The target was the small subunit of exodeoxyribonuclease 7 from Cyanophyceae, or possibly one domain of it. The site was a largely helical surface on which phenylalanines, leucines and isoleucines lay alongside polar and charged residues, and the binder was a nanobody (VHH).

Target sequence: MSLNKSKNKSESILKDPDWTYEDTVAKAEKIINSIESGKLSLSEVFEQFQLASSYLRECERFLEQKRQEMNLSIEYLEPQLEE

Starting nanobody: EVQLVESGGGQVETGGSLRLSCQASGSISSLDFVAWFRQRPGKEREFVATIFTPGGIKTYGSSVKGRFTISRDNAKSTVYLQMNSLKPEDTAVYYCYAWREDTDSWGQGTQVTVSS

Co-folded model of the target and the binder:
Amino acid sequence: MSLNKSKNKSESILKDPDWTYEDTVAKAEKIINSIESGKLSLSEVFEQFQLASSYLRECERFLEQKRQEMNLSIEYLEPQLEE
Amino acid sequence: EVQLVESGGGQVETGGSLRLSCQASGSISSLDFVAWFRQRPGKEREFVATIFTPGGIKTYGSSVKGRFTISRDNAKSTVYLQMNSLKPEDTAVYYCYAWREDTDSWGQGTQVTVSS
């Protein structure tokens, strides 16, 4: 059976003004724990893997954005310190 | 569609170790996750281990956690399954599975036989 495609992954979550990194990590952790429990059917395992990967990608994008913001702040400070 | 080729299967004594390899035809860093599944004689295919590309997060089925380790080498486009402390119950065909957005791929499988 073909798994449902990722057409609906994370789209609504990215538009949530209350989105937080911590909540999203917790959601991914819950999915991973349920998969590891062995109680899911094979088709559910695939769907949950896809959902977990979507949450983890959101977290990765957030961290990448914060890393880029930090690098920009460092570049700004470096010119001021030299003067 | 990515192509997957498993290798490293074979026969080993109880308590032994094997390392399975799953080589992908393209970059594995573009995949959402790569997983190992297995099918034991007379059983349904079951989850063994997964590595997610975001964060490198690893998951394991309860029957293998602590004994198996999944890892990846992006330069070689390869995902590994290190299997330690093997038991006769680990005898199965092991399949590599990869997912990227709307596309999945299965390898052809590699046989692992653990003798008493």
């Amino acid at each position: 059976m073909s798994l449902n495609k990722s057409k609906n992954k994370s789209e609504s979550i990215l538009k949530d003004p209350d989105w937080t990194y911590e909540d999203t990590v917790a959601k991914a952790e819950k999915i991973i724990n349920s998969i590891e429990s062995g109680k899911l059917s094979l088709s559910e395992v695939f769907e949950q893997f896809q959902l977990a990967s979507s949450y983890l990608r959101e977290c990765e994008r957030f961290l990448e954005q914060k890393r880029q913001e930090m690098n920009l702040s460092i570049e700004y400070l470096e010119p001021q310190l030299e003067e | 569609e990515v192509q997957l080729v498993e290798s490293g299967g074979g026969q080993v004594e109880t308590g032994g170790s094997l390392r399975l390899s799953c080589q992908a035809s393209g970059s594995i860093s573009s995949l959402d996750f790569v997983a190992w599944f297995r099918q034991r004689p007379g059983k349904e295919r079951e989850f063994v281990a997964t590595i997610f590309t975001p964060g490198g997060i690893k998951t394991y089925g309860s029957s293998v956690k602590g004994r198996f380790t999944i890892s990846r080498d992006n330069a070689k486009s390869t995902v590994y399954l290190q299997m330690n402390s093997l038991k006769p119950e680990d005898t199965a065909v092991y399949y590599c599975y990869a997912w990227r957005e709307d596309t999945d791929s299965w390898g052809q499988g590699t046989q692992v036989t653990v003798s008493s």

All structures, and every verdict on whether a mutation strengthened, weakened or maintained binding, came from computation rather than measurement. Residues are numbered sequentially along each chain, not by an antibody scheme. Each trial mutated the template, meaning the best nanobody so far, and was compared with it.

## Trial 1: positions 52 and 102

Phe52 to Val with Asp102 to Trp ranked worse than the starting template. In CDR2, Phe52 had lain against target Ile32, Phe49, Ala52, Ser53 and Leu56, whereas Asp102 in CDR3 had no consistent partner. The variant could not be placed reliably on the target. Valine was probably too small to replace the ring, although the tryptophan may also have contributed.

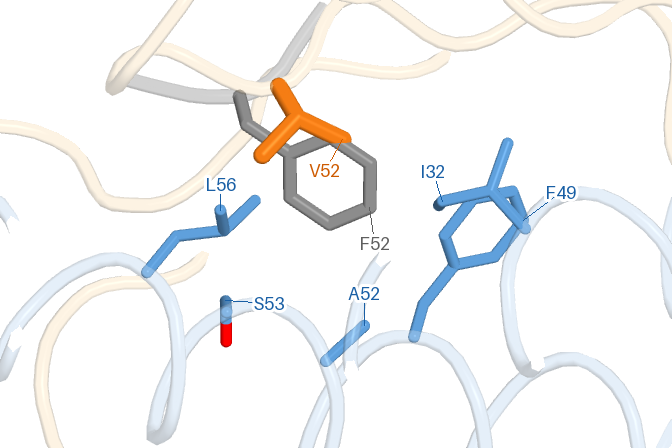
Phe52 to Val, with the old side chain gray, the new one orange, and target Ile32, Phe49, Ala52, Ser53 and Leu56 blue. Each close-up shows one of several predicted models, with close polar atoms joined by dashes; the text counts only contacts that most of the models share.

## Trial 2: positions 54 and 99

With Pro54 to Ala and Trp99 to Phe, predicted affinity rose. Ala54 in CDR2 kept proline's contacts with target Leu56, Arg57 and Glu60, and Phe99 in CDR3 still met target Gln50. These unchanged contacts did not explain the gain or reveal which mutation supplied it. Both entered the template.

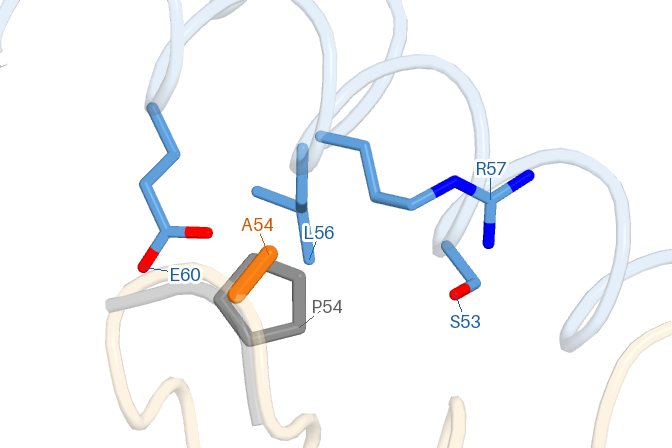
Pro54 to Ala, beside target Ser53, Leu56, Arg57 and Glu60.

## Trial 3: positions 55 and 97

Gly55 to Glu and Tyr97 to His were together predicted to diminish binding. Gly55 in CDR2 had only grazed target Glu60. Glutamate hydrogen-bonded to that residue's backbone but brought two negative charges close, which may have outweighed the bond. In CDR3, His97 retained tyrosine's contact with target Phe46.

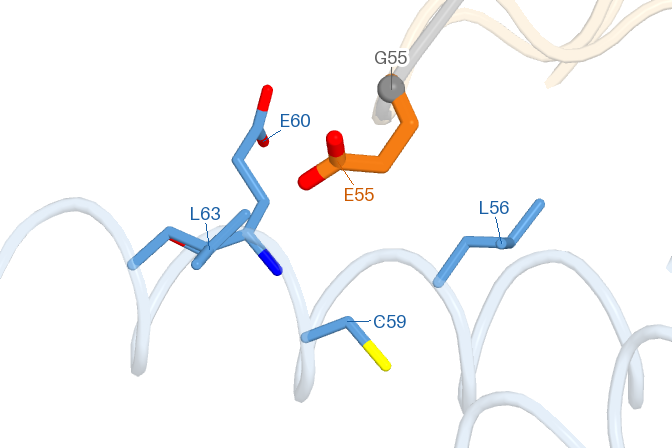
Gly55 to Glu, near target Leu56, Cys59, Glu60 and Leu63.

## Trial 4: positions 50 and 52

The CDR2 pair Thr50 to Val and Phe52 to His lowered predicted affinity. Valine, similar in shape to threonine, still rested on target Phe49. His52 gained a hydrogen bond to target Ser53 but lost touch with target Ala52. Burying a more polar ring between target Phe49 and Leu56 may have cost more than the bond returned.

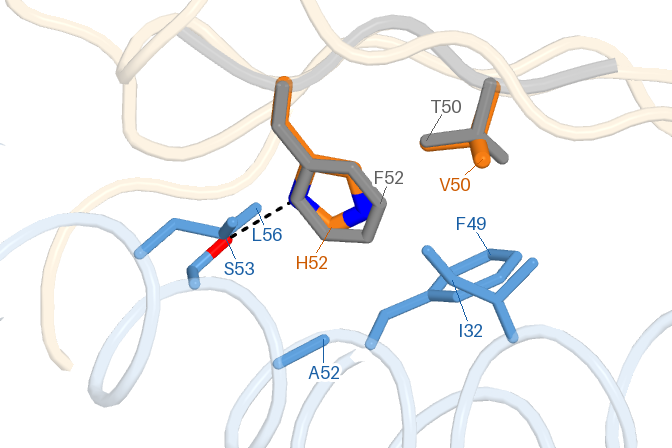
Phe52 to His and Thr50 to Val, with target Phe49, Ala52, Ser53 and Leu56.

## Trial 5: positions 59 and 97

A variant carrying Thr59 to Arg and Tyr97 to Val was predicted to bind more weakly. Arg59 in CDR2 kept threonine's contacts with target Ile32 and Glu36, adding a salt bridge to the latter and a hydrogen bond to target Asn33. Val97 stayed on target Phe46. Elsewhere, target Gln50 gained a hydrogen bond from binder Asp102 but lost contact with binder Phe33. The new polar bonds, which compete with water, perhaps could not offset the smaller side chain at 97.

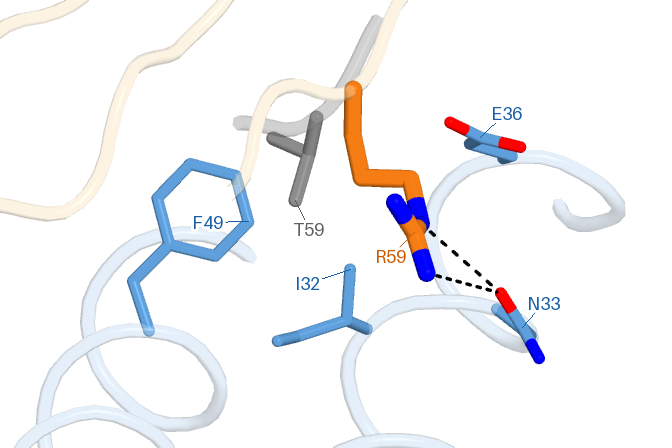
Thr59 to Arg, beside target Ile32, Asn33, Glu36 and Phe49.

## Trial 6: positions 33 and 52

Combining Phe33 to Val with Phe52 to His made predicted affinity fall sharply. Phe33 in CDR1 had covered target Phe49 and Gln50, and Phe52 had also leaned on target Phe49. No dependable model of the complex emerged. His52 had fared less badly alongside Val50, suggesting that giving up both phenyl rings around this target residue was especially costly.

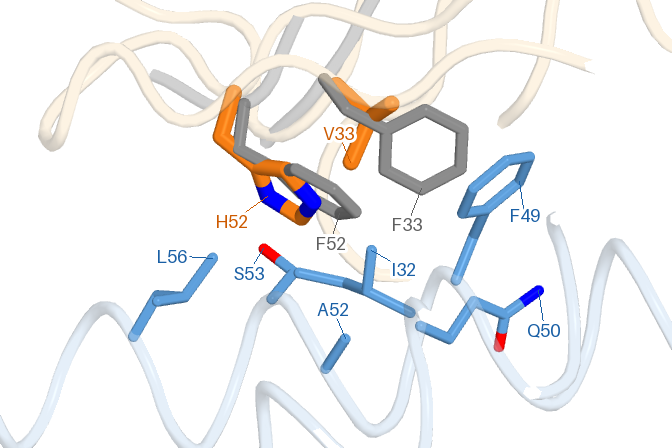
Phe52 to His and Phe33 to Val, laid onto the template's pose near target Phe49, Gln50, Ser53 and Leu56.

## Trial 7: positions 33 and 97

Phe33 to Met plus Tyr97 to Arg was predicted to be damaging. Met33 reached target Phe49 but no longer Gln50, while Arg97 took tyrosine's place on target Phe46. New contacts elsewhere, including binder Ala35 with target Phe49 and binder Arg45 with target Leu42, did not rescue the variant. Flexible chains may have fitted this aromatic patch less well than rigid rings.

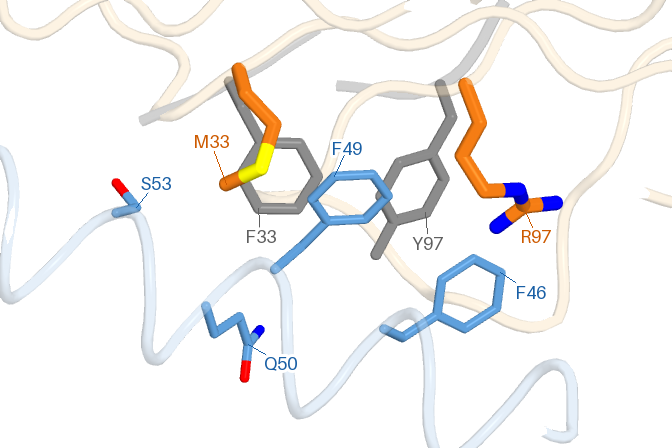
Phe33 to Met and Tyr97 to Arg, with target Phe46, Phe49, Gln50 and Ser53.

## Trial 8: positions 52 and 54

Phe52 to Lys with Ala54 to Gly ranked far worse. The original pair had spanned the target helix from Phe49 to Glu60, and without them the binding geometry was uncertain. Lysine would put a charge on a mostly nonpolar surface, while glycine would remove a contacting methyl group and might loosen CDR2.

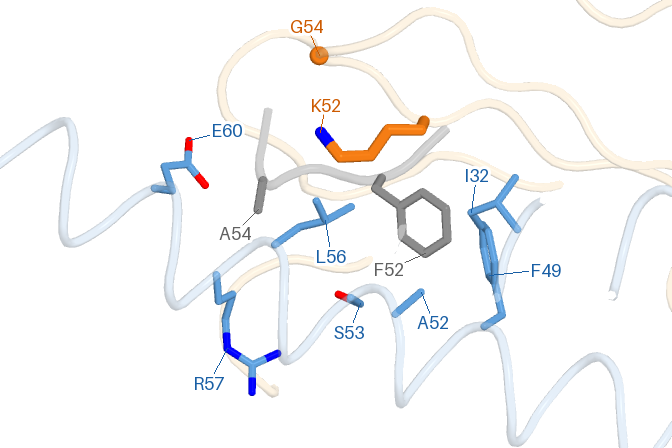
Phe52 to Lys and Ala54 to Gly, near target Phe49, Leu56, Arg57 and Glu60.

## Trial 9: positions 99 and 104

Phe99 to Leu and Asp104 to Glu, both in CDR3, were predicted to be tolerated, ranking about level with the template. Leu99 still touched target Gln50, although binder Phe33 ceased to, and neither acid at 104 engaged the target steadily. Position 99 thus appeared not to need a ring. The template was retained.

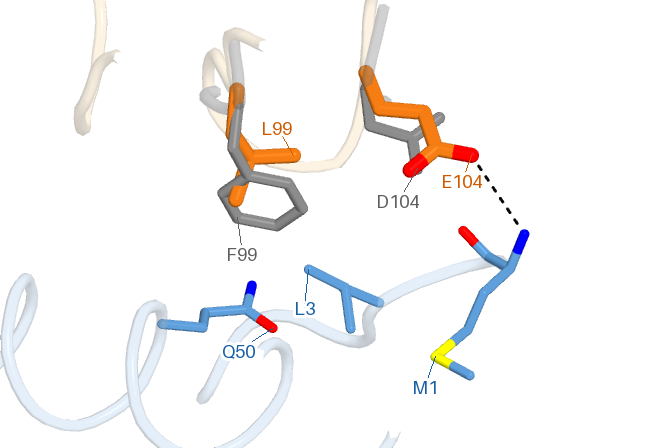
Phe99 to Leu and Asp104 to Glu, with target Met1, Leu3 and Gln50.

## Trial 10: positions 32 and 59

After Asp32 to Arg and Thr59 to Lys, predicted affinity fell steeply. Asp32 in CDR1 had formed a salt bridge with target Arg57, and Thr59 had sat against target Ile32 and Glu36. The variant found no convincing position on the target. Turning attraction to Arg57 into repulsion was a plausible cause, though lysine's share could not be separated.

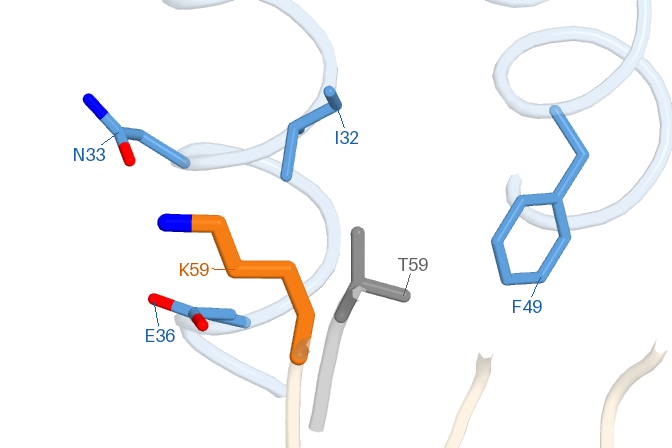
Thr59 to Lys, beside target Ile32, Asn33, Glu36 and Phe49.

## Trial 11: positions 32 and 97

Asp32 to Glu with Tyr97 to Glu left predicted affinity essentially unchanged. Glu32 preserved the salt bridge to target Arg57 and added a hydrogen bond to target Ser53, while Glu97 remained against target Phe46. Either both mutations were near neutral, or a gain at one masked a loss at the other. Neither was carried forward.

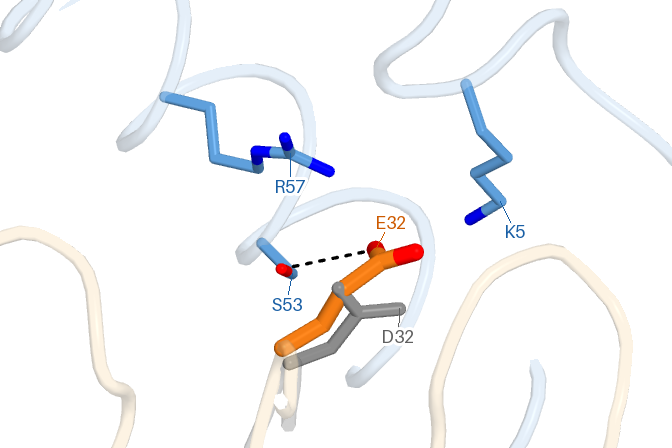
Asp32 to Glu, near target Lys5, Ser53 and Arg57.

## Trial 12: positions 54 and 97

Ala54 to His together with Tyr97 to Trp ranked worse. Both larger side chains kept the earlier contacts, with His54 adding a hydrogen bond to target Glu60 and Trp97 extending to target Phe49. The contacts alone did not account for the decline.

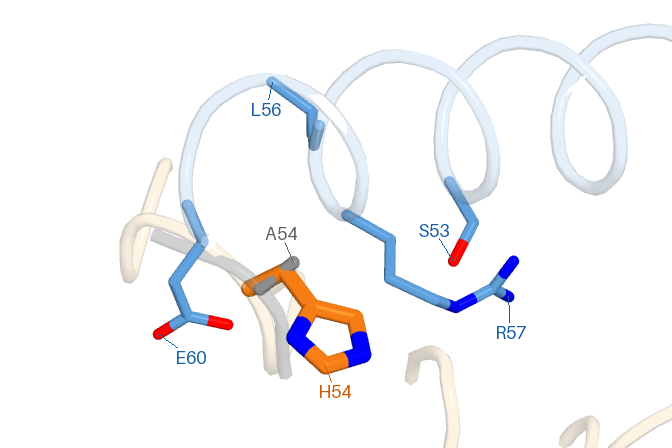
Ala54 to His, beside target Ser53, Leu56, Arg57 and Glu60.

## Trial 13: positions 55 and 59

Gly55 to Leu and Thr59 to Ile were jointly predicted to boost binding greatly. Where glycine had hardly reached target Glu60, Leu55 packed against it and made a hydrogen bond through its own backbone, without the like charge that Glu55 had brought. Ile59 kept target Ile32 and Glu36 and added Ile35, plausibly because a larger, wholly nonpolar side chain suited those isoleucines. Both mutations joined the template.

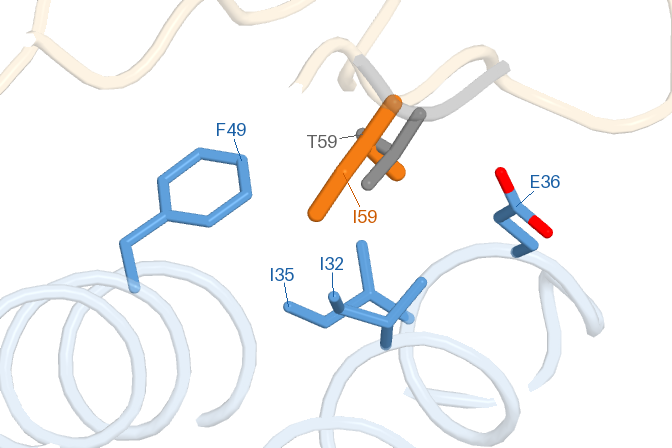
Thr59 to Ile, with target Ile32, Ile35, Glu36 and Phe49.

## Trial 14: positions 54 and 55

Ala54 to Pro and Leu55 to Gly, which restored two starting residues, were predicted to be highly damaging. Pro54 touched target Leu56 and Arg57 but not Glu60, and Gly55 gave up leucine's packing and backbone hydrogen bond there. Since binder Ile59 was still present, this stretch of CDR2 appeared to matter in its own right.

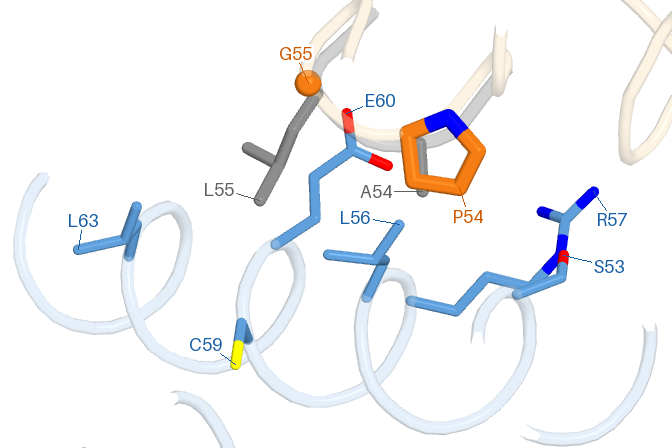
Ala54 to Pro and Leu55 to Gly, near target Leu56, Arg57, Glu60 and Leu63.

## Trial 15: positions 55 and 59

With Leu55 to Tyr and Ile59 to Asn, the nanobody was predicted to bind far more weakly. Tyr55 lay on target Leu56 and Leu63 instead of Glu60, and binder Ala54 lost target Arg57. Asn59 hydrogen-bonded to the backbone of target Ile32 but did not reach Ile35. The new contacts apparently made poor substitutes for those lost.

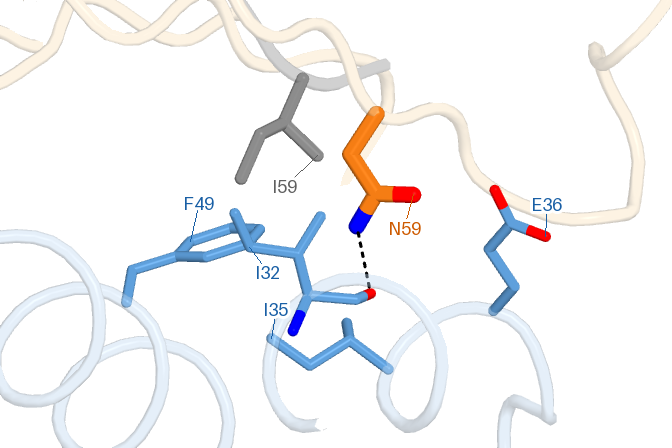
Ile59 to Asn, beside target Ile32, Ile35, Glu36 and Phe49.

## Trial 16: positions 58 and 59

Lys58 to Met with Ile59 to Asn ranked worse. Lys58 in CDR2 had merely brushed target Glu36 and Glu83, and methionine made no lasting contact. Asn59 again missed target Ile35. With binder Leu55 intact and position 58 peripheral, that lost nonpolar contact seemed the likelier cause.

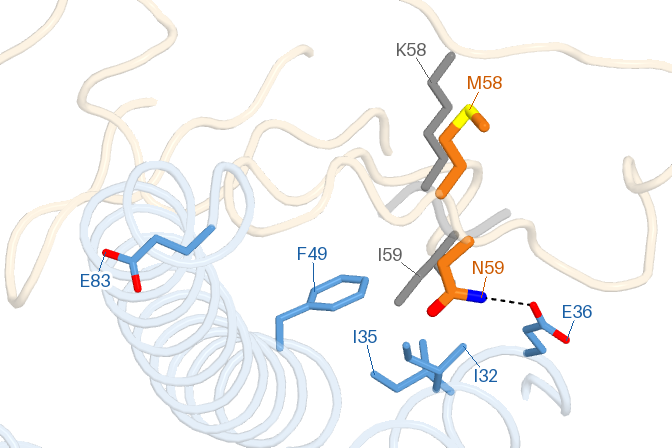
Ile59 to Asn and Lys58 to Met, with target Ile32, Ile35, Glu36 and Glu83.

## The resulting design

The best design carried Pro54 to Ala, Gly55 to Leu, Thr59 to Ile and Trp99 to Phe. It ranked far better than the start, and its interface was predicted with moderate confidence.

Final nanobody: EVQLVESGGGQVETGGSLRLSCQASGSISSLDFVAWFRQRPGKEREFVATIFTALGIKIYGSSVKGRFTISRDNAKSTVYLQMNSLKPEDTAVYYCYAFREDTDSWGQGTQVTVSS

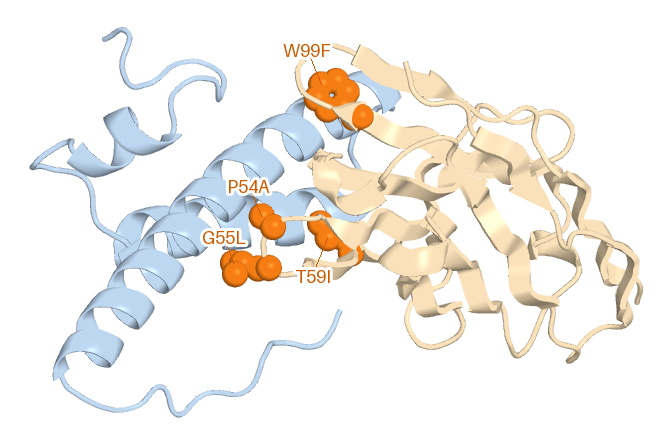
The final complex, with the target pale blue, the binder pale orange and the mutated side chains as orange spheres.

Against this target, the predictions favored an aromatic core, with binder Phe33 and Phe52 around target Phe49. The framework residues Phe37, Phe47 and Trp106, never mutated, covered the adjoining nonpolar surface. Beside that core, the preferred CDR2 combined a small Ala54, Leu55 against target Glu60, and a nonpolar Ile59 reaching target Ile35. An acid at binder position 32 suited target Arg57, while binder Lys65 paired with target Glu36. Position 99 accepted Phe or Leu, and no variant replacing Tyr97 ranked better.

Because mutations came in pairs, these individual preferences remain inferences. The predictions argued against small, polar or charged residues at 52, a positive charge at 32, glycine, glutamate or tyrosine at 55, and polar or basic residues at 59. They generally favored preserving and extending well-fitted nonpolar packing over adding side-chain hydrogen bonds.